Designing a minibinder against the minor curlin subunit

How can a small protein hold on to a surface made largely of beta strands, where nonpolar side chains lie close to polar backbone groups and charged residues? Burying the former is generally favorable, while the latter need partners to replace the water they lose. This is the problem posed by the minor curlin subunit of Escherichia coli O157:H7, here the target of a 77-residue minibinder. Nothing has been measured at the bench: all structures and outcomes are computed.

Target sequence: AGYDLANSEYNFAVNELSKSSFNQAAIIGQAGTNNSAQLRQGGSKLLAVVAQEGSSNRAKIDQTGDYNLAYIDQAGSANDASISQGAYGNTAMIIQKGSGNKANITQYGTQKTAIVVQRQSQMAIRVTQR

Starting binder: DKEEKQLEEVVKLAKEAFELYMKKLGLDPGKDDGAFAFDEEFFKSKEFKKLSKKDRDKFRKLKSQIKKAILKIFKEN

Predicted starting complex, target first:
Amino acid sequence: AGYDLANSEYNFAVNELSKSSFNQAAIIGQAGTNNSAQLRQGGSKLLAVVAQEGSSNRAKIDQTGDYNLAYIDQAGSANDASISQGAYGNTAMIIQKGSGNKANITQYGTQKTAIVVQRQSQMAIRVTQR
Amino acid sequence: DKEEKQLEEVVKLAKEAFELYMKKLGLDPGKDDGAFAFDEEFFKSKEFKKLSKKDRDKFRKLKSQIKKAILKIFKEN
């Protein structure tokens, strides 16, 4: 399942995090205007977290497989973050401050961990882990 | 609450690992942009092998702590 929270000002708490019934969880918090989060989760034991503060920040998380954690924290304006995870045991974290930054993490392998931090403006970073 | 605190622990540890990595590259984690691929390839890299034993142990401890913190989220919730 996926979630679209283009209507800022509303926080969107997600389903269940019970151990035995836990398949997919998304925690999304938005403050400001025109922030957008798109999440797609197909698999088990998946956690997606998006925190957006400011304006016109865009976050996209696409998770398949199992035991994957995706975390996007955007504070500023017009930042663009994308996480794509497959296989299992992967952790991806994007933290963007400033404006106009772009970050992309793609994890094909297993038990990969990637952290991207952008504090400047108009910067692009892409991480691919096989 | 409990779930929020578990997530905060993962975030804190990951930031700590990123900051250590940036410092060992001679970069300022408070100012510079960066990306840290914290996986098996890092532990096999020349960068890692050139580190002091203290620093190598700290990276290994952080990776273990992150793994344990993530397992708490998925097993206890």

Each trial is made from, and compared with, the running best, initially the starting binder. Mutated residues always belong to the binder, and the residues they touch to the target.

Problem: Binder Val11, in helix 1, rests on target Tyr71 and Met93. What does Val11Met do?

Solution: Predicted affinity falls sharply. Methionine keeps both partners, but binder Asp39 loses its salt bridge to target Lys112, among other shifts. The longer side chain may change how the binder sits, though its own contacts do not explain the loss.

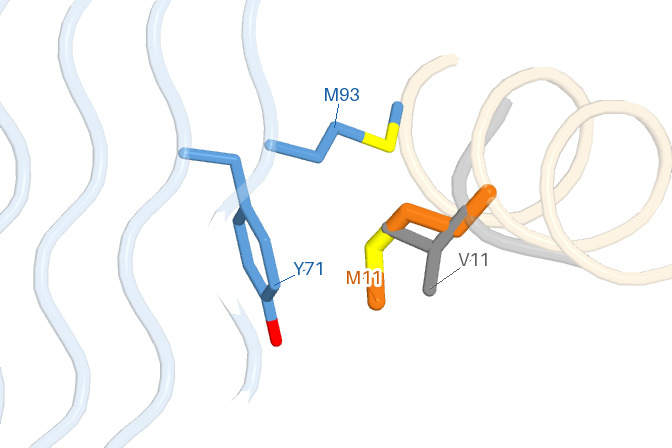
Val11Met beside target Tyr71 and Met93, with the old side chain gray, the new one orange and target residues blue. Each close-up shows one of several predicted models, with close polar atoms joined by dashes; only those that persist from model to model count as bonds in the text.

Problem: Binder Gly30, in a loop, grazes target Arg119. How does Gly30Gln fare?

Solution: It comes out about level in the prediction and is not kept. Glutamine also only brushes Arg119, so the added amide apparently finds little to do.

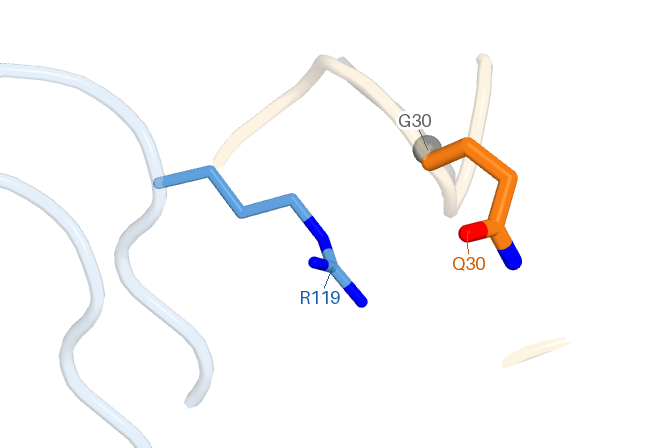
Gly30Gln beside target Arg119.

Problem: In the same loop, Lys31 lightly touches target Arg119 and Gln120. What follows from the charge reversal Lys31Glu?

Solution: Predicted affinity is much lower. The glutamate's backbone hydrogen-bonds to Gln120, and an acid near an arginine looks reasonable, so the contacts leave this result unexplained.

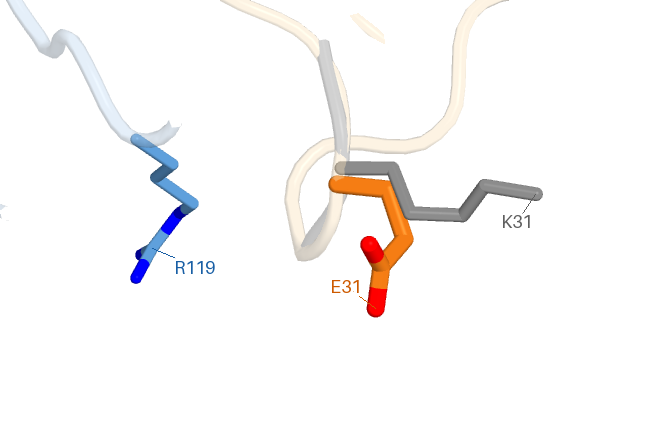
Lys31Glu beside target Arg119.

Problem: Binder loop residue Asp33 lies against target Gln118 and Gln120 and hydrogen-bonds to the backbone of Arg119 and Gln120. What does Asp33Asn change?

Solution: The variant comes out far behind in the prediction. Asparagine keeps those contacts and adds Met123, while binder Ala14 and Phe18 leave target Ile115. A neutral amide may be a poorer partner for backbone NH groups than a carboxylate.

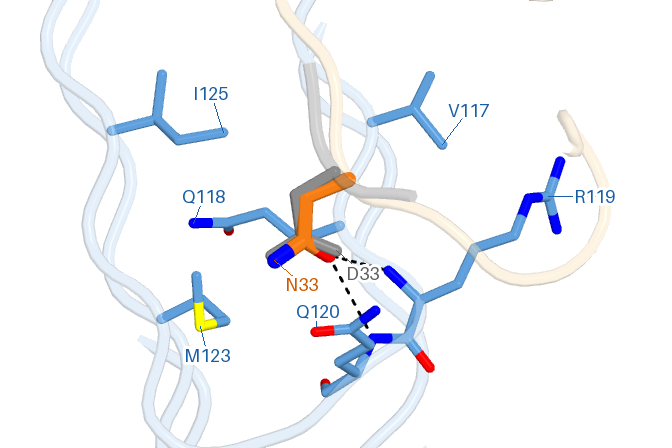
Asp33Asn with target Gln118, Arg119, Gln120 and Met123.

Problem: Binder Ala35, in the strand, skims target Ile115, Val116, Ile125 and Val127. Phe74, in helix 4, nestles among Phe22, Lys45, Leu46, Leu47 and Tyr67, and terminal Asn77 grazes Leu17, Lys19 and Phe22. What about Ala35Phe + Phe74Lys + Asn77Phe?

Solution: Predicted affinity falls steeply, and the binder cannot be placed reliably. Charging a well-surrounded aromatic position or crowding the strand could be responsible, but no mutation is isolated.

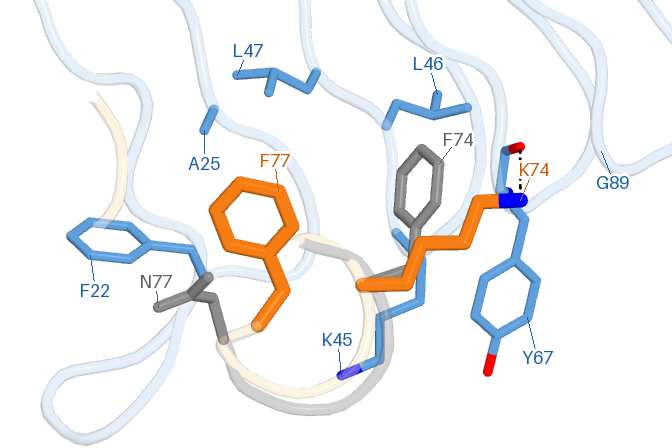
Asn77Phe and Phe74Lys near target Phe22, Lys45, Leu47 and Tyr67, with the old binder laid onto the new pose.

Problem: Binder Val11 contacts target Tyr71 and Met93, Glu76 in helix 4 has no steady partner, and Asn77 brushes the region around Phe22. How does Val11Phe + Glu76Tyr + Asn77Ile compare?

Solution: Predicted affinity is about the same, so the running best stands. Phe11 keeps both partners, Tyr76 reaches target Tyr67, and Ile77 has no lasting contact. Gains and losses may cancel; evidently a larger residue at position 11 does not always bring a net penalty.

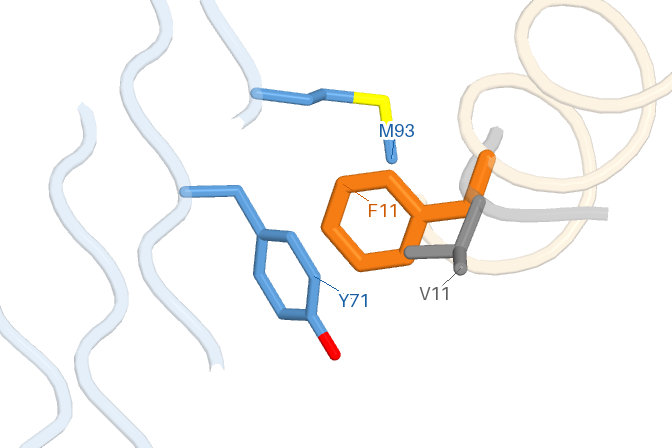
Val11Phe beside target Tyr71 and Met93.

Problem: Binder Lys15, in helix 1, leans on target Ile95. What happens with Lys15Tyr?

Solution: Predicted affinity rises, and this becomes the running best. Tyrosine covers Met93, Ile95 and Val117 and hydrogen-bonds to Arg119. This nonpolar patch probably suits an uncharged, largely hydrophobic side chain better than lysine.

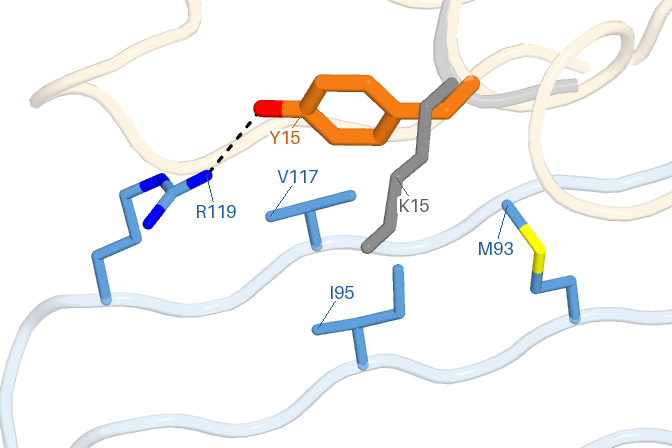
Lys15Tyr with target Met93, Ile95, Val117 and Arg119.

Problem: Binder Tyr15 now covers that patch, the Gly30 backbone bonds to target Arg119, and Asp33 holds the backbone of Arg119 and Gln120. What does Tyr15Ile + Gly30Glu + Asp33Thr do?

Solution: It comes out behind in the prediction. Ile15 keeps only Ile95, Glu30 loses the backbone bond, and Thr33 gives up Gln120 while reaching Met123 and Ile125. Any of these losses could contribute.

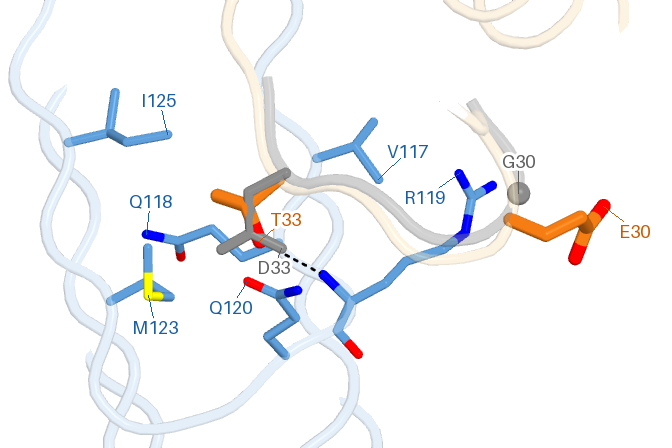
Asp33Thr and Gly30Glu with target Gln118, Arg119, Gln120, Met123 and Ile125.

Problem: Binder Val11 touches target Tyr71, Lys31 grazes Arg119 and Gln120, and strand residue Gly34 pairs backbone to backbone with Val117. How does Val11Ala + Lys31Gln + Gly34Val fare?

Solution: Predicted affinity is far lower, with no dependable model of the complex. Valine at position 34 may obstruct strand pairing, although the other mutations could share the blame.

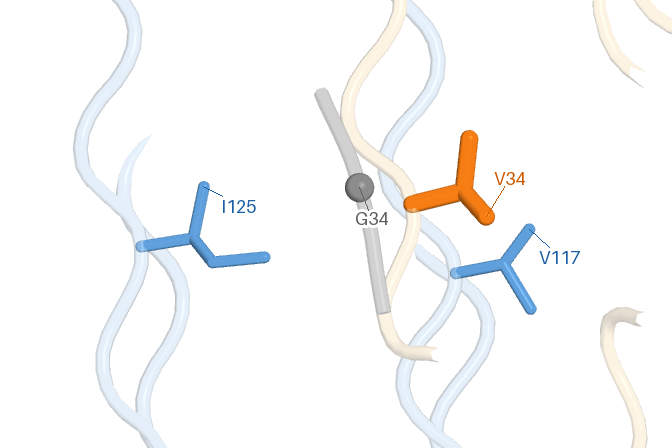
Gly34Val near target Val117 and Ile125.

Problem: Binder Tyr15 spans target Met93, Ile95 and Val117 and bonds to Arg119. What is the effect of Tyr15Leu?

Solution: Predicted affinity hardly moves, and tyrosine stays in the running best. Leucine retains Met93 and Ile95, suggesting that nonpolar coverage matters more here than the ring or its hydrogen bond.

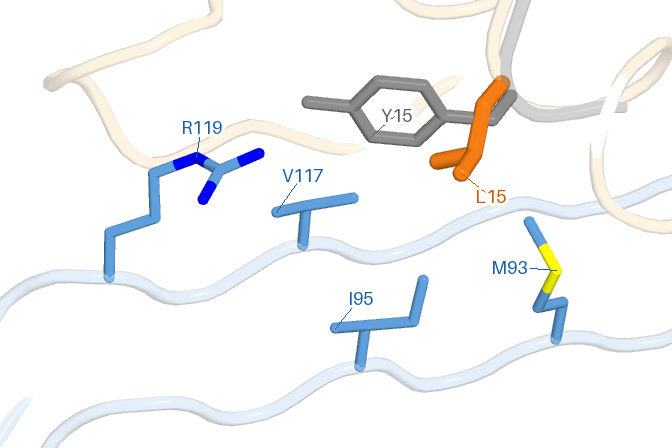
Tyr15Leu with target Met93, Ile95, Val117 and Arg119.

Problem: Binder Gly34 shares a backbone hydrogen bond with target Val117. What does Gly34Trp do?

Solution: It lands far behind in the prediction. That bond survives, but binder Tyr15 and Pro29 lose their bonds to target Arg119, and binder Phe18 leaves target Ile115. Making room for the indole probably displaces neighboring parts of the interface.

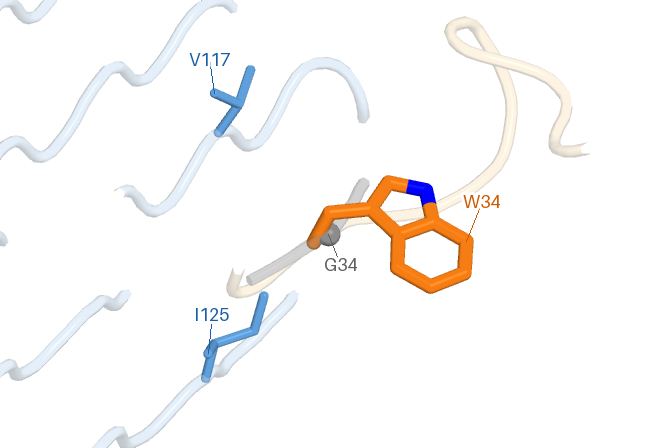
Gly34Trp near target Val117 and Ile125.

Problem: Binder Asp1, at the chain's start, has no steady contact, while Gly30 bonds to target Arg119, and Asp33 to Arg119 and Gln120. What comes of Asp1Arg + Gly30Gln + Asp33Ser?

Solution: Predicted affinity is probably lower. Arg1 remains free, Gln30 loses the backbone bond, and Ser33 still bonds to both partners, though no longer to the Gln120 backbone. A looser hold on this target loop is a possible cause.

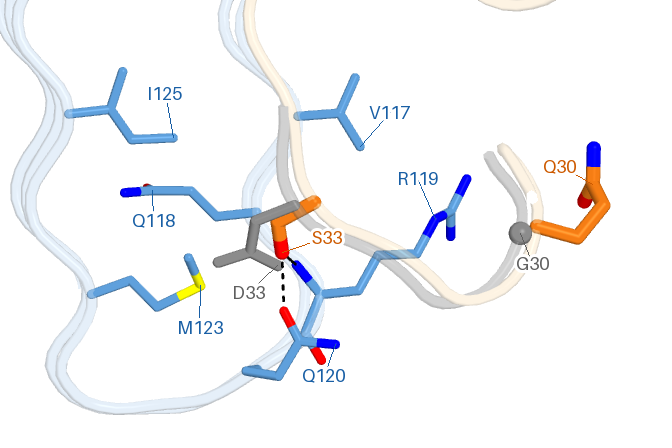
Asp33Ser and Gly30Gln with target Gln118, Arg119, Gln120 and Met123.

Problem: Binder Asp33 hydrogen-bonds to the target backbone at Arg119 and Gln120. How does Asp33Val compare?

Solution: Predicted affinity falls a long way. Valine rests against Val117, Gln118 and Arg119, but its side chain cannot accept hydrogen bonds. Together with the asparagine result, this suggests a preference for the carboxylate.

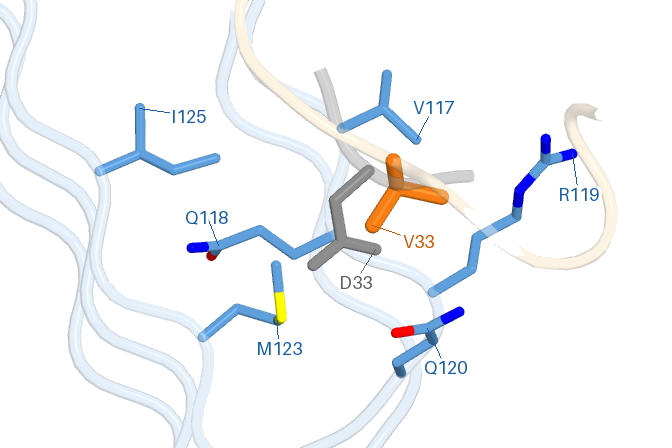
Asp33Val with target Val117, Gln118, Arg119 and Gln120.

Problem: In binder helix 1, Ala14 touches target Met93, and Tyr15 contacts Met93, Ile95, Val117 and Arg119. In helix 4, Ile70 touches Thr91. What does Ala14Met + Tyr15Leu + Ile70Val bring?

Solution: It comes out ahead in the prediction, and all three mutations are carried forward. Met14 stretches across Thr91, Met93, Thr113 and Ile115, Leu15 keeps Ile95, and Val70 meets Leu69. Flexible methionine plausibly fills space that alanine leaves open. Tyr15Leu alone is about neutral, but the other two effects cannot be separated.

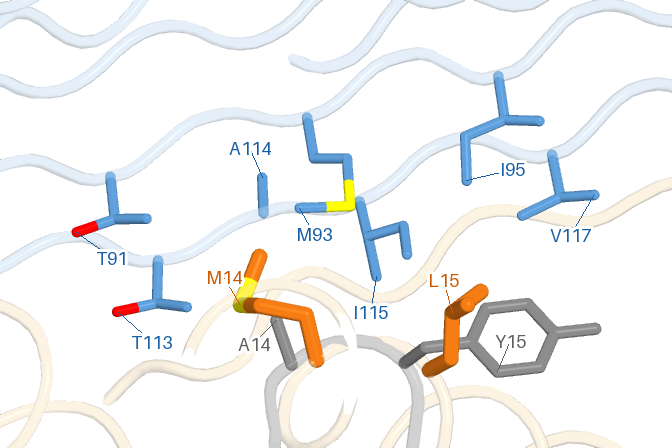
Tyr15Leu and Ala14Met with target Thr91, Met93, Ile95, Thr113 and Ile115.

Problem: Binder Lys67, in helix 4, just reaches target Gln111. What does Lys67Asp change?

Solution: Predicted affinity is essentially unchanged, and lysine is retained. Aspartate only grazes Thr113, so this position seems too peripheral for its charge to matter much.

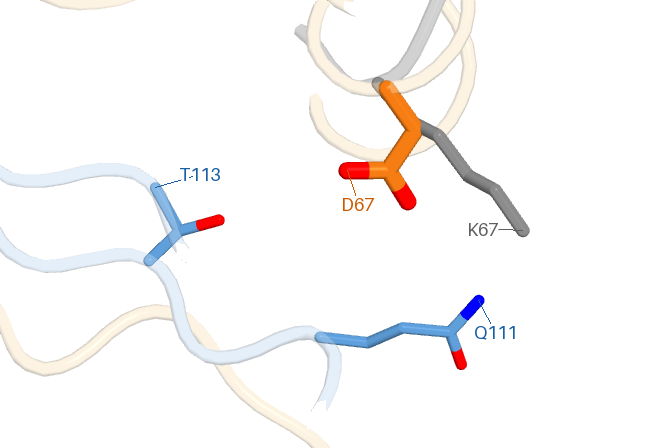
Lys67Asp near target Gln111 and Thr113.

Problem: Binder Asp1 has no settled partner on the target. What happens with Asp1Asn?

Solution: The prediction is roughly a tie, leaving the running best in place. Asparagine brushes Gly2 and Val14, probably too lightly to count at a chain end.

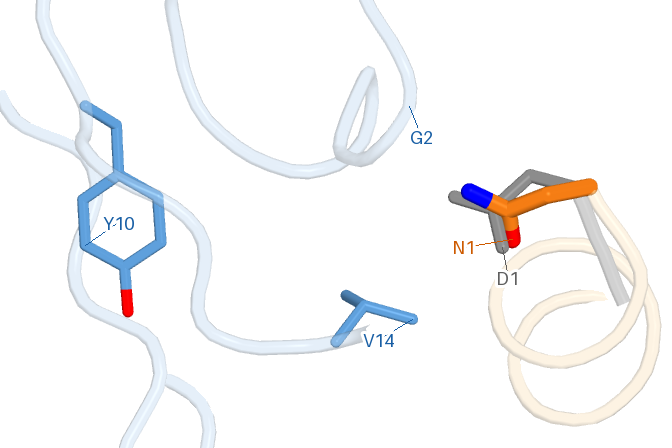
Asp1Asn near target Gly2, Tyr10 and Val14.

Problem: Binder Ala17 in helix 1 and Ser45 in a loop lack steady contacts, while Val70 sits on target Leu69. How does Ala17Leu + Ser45Gln + Val70Ile fare?

Solution: Predicted affinity is markedly lower. Leu17 reaches Ile115, Ile70 adds Thr91, and Gln45 stays free, but binder Val11, Leu15 and Phe38 lose their packing against target Met93, Ile95 and Thr113, respectively. Added bulk may upset the existing fit, though no single mutation can be blamed.

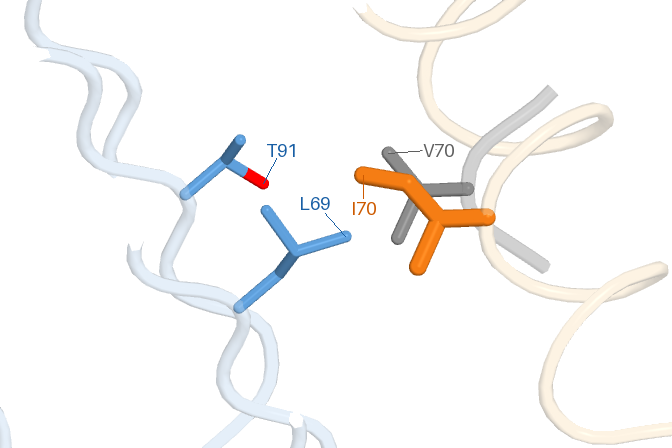
Val70Ile beside target Leu69 and Thr91.

Problem: Binder Leu7, in helix 1, lies on target Val49 and Tyr71, while the backbones of Lys31 and Gly34 bond to Gln120 and Val117, respectively. What does Leu7Glu + Lys31Glu + Gly34Leu do?

Solution: The variant trails far behind in the prediction. Glu7 and Leu34 keep the old contacts, but Glu31 loses its bond. All three are suspects: Glu7 puts charge on a nonpolar surface, Lys31Glu fares badly alone, and Leu34 may crowd the strand.

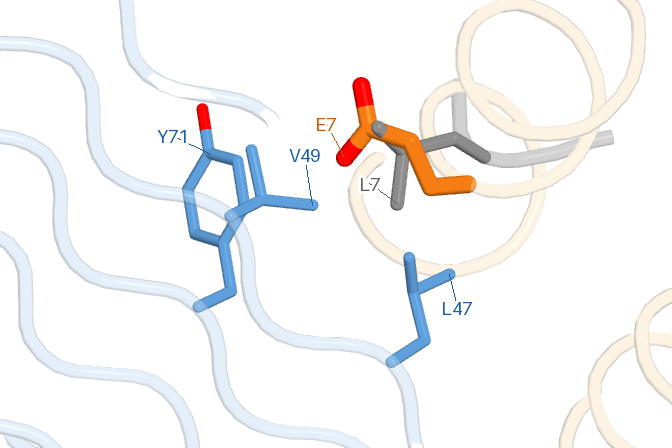
Leu7Glu with target Leu47, Val49 and Tyr71.

Problem: Binder Glu3, early in helix 1, makes glancing contact with target Ser18. What is the effect of Glu3Leu?

Solution: Predicted affinity is slightly higher, and the mutation is kept. Leucine settles against Leu17 in a target helix, likely burying a little more nonpolar surface.

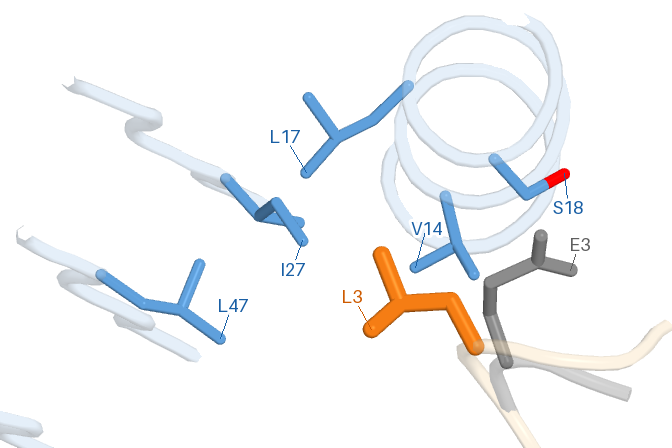
Glu3Leu with target Val14, Leu17, Ser18, Ile27 and Leu47.

The overall best design is the starting binder with Glu3Leu + Ala14Met + Lys15Leu + Ile70Val. Its predicted affinity is far higher than the start's, and its interface is modelled with confidence.

Final binder: DKLEKQLEEVVKLMLEAFELYMKKLGLDPGKDDGAFAFDEEFFKSKEFKKLSKKDRDKFRKLKSQIKKAVLKIFKEN

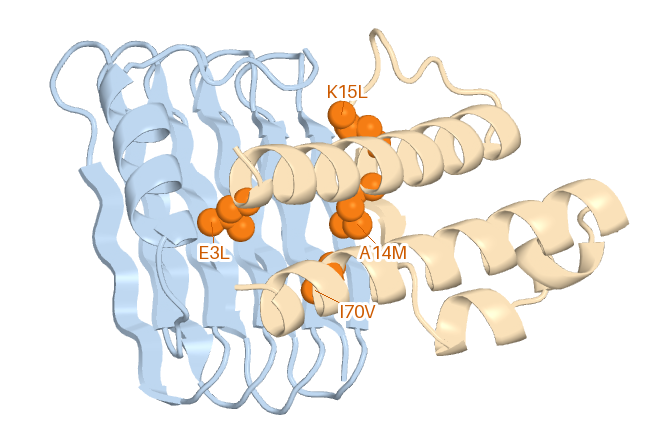
The final complex, with the target pale blue, the binder pale orange and side chains that differ from the start as orange spheres.

What does this target want from a binder? The predictions favor a paired strand alongside broad nonpolar packing. The backbones of binder Gly34, Phe36 and Phe38 bond to target Val117, Ile115 and Thr113. At one end, binder Asp33 holds the target backbone at Arg119 and Gln120; at the other, binder Asp39 forms a salt bridge with target Lys112, although that position is never varied.

Along binder helix 1, the favored design presents hydrophobic side chains to the target: Leu3 on Leu17, Leu7 on Val49, Val11 on Tyr71 and Met93, Met14 reaching from Thr91 to Ile115, Leu15 on Ile95, and Phe18 on Ile115 and Val117. Tyrosine serves about as well as leucine at position 15. In helix 4, Val70 meets target Leu69, and aromatic Phe74 sits among target Phe22, Leu47 and Tyr67.

The predictions argue against replacing binder Asp33 or Gly34, and against methionine at 11 or glutamate at 31. Less certainly, since the evidence comes from combined mutations, they also discourage charge at 7 or 74 and extra bulk at 17 or 35.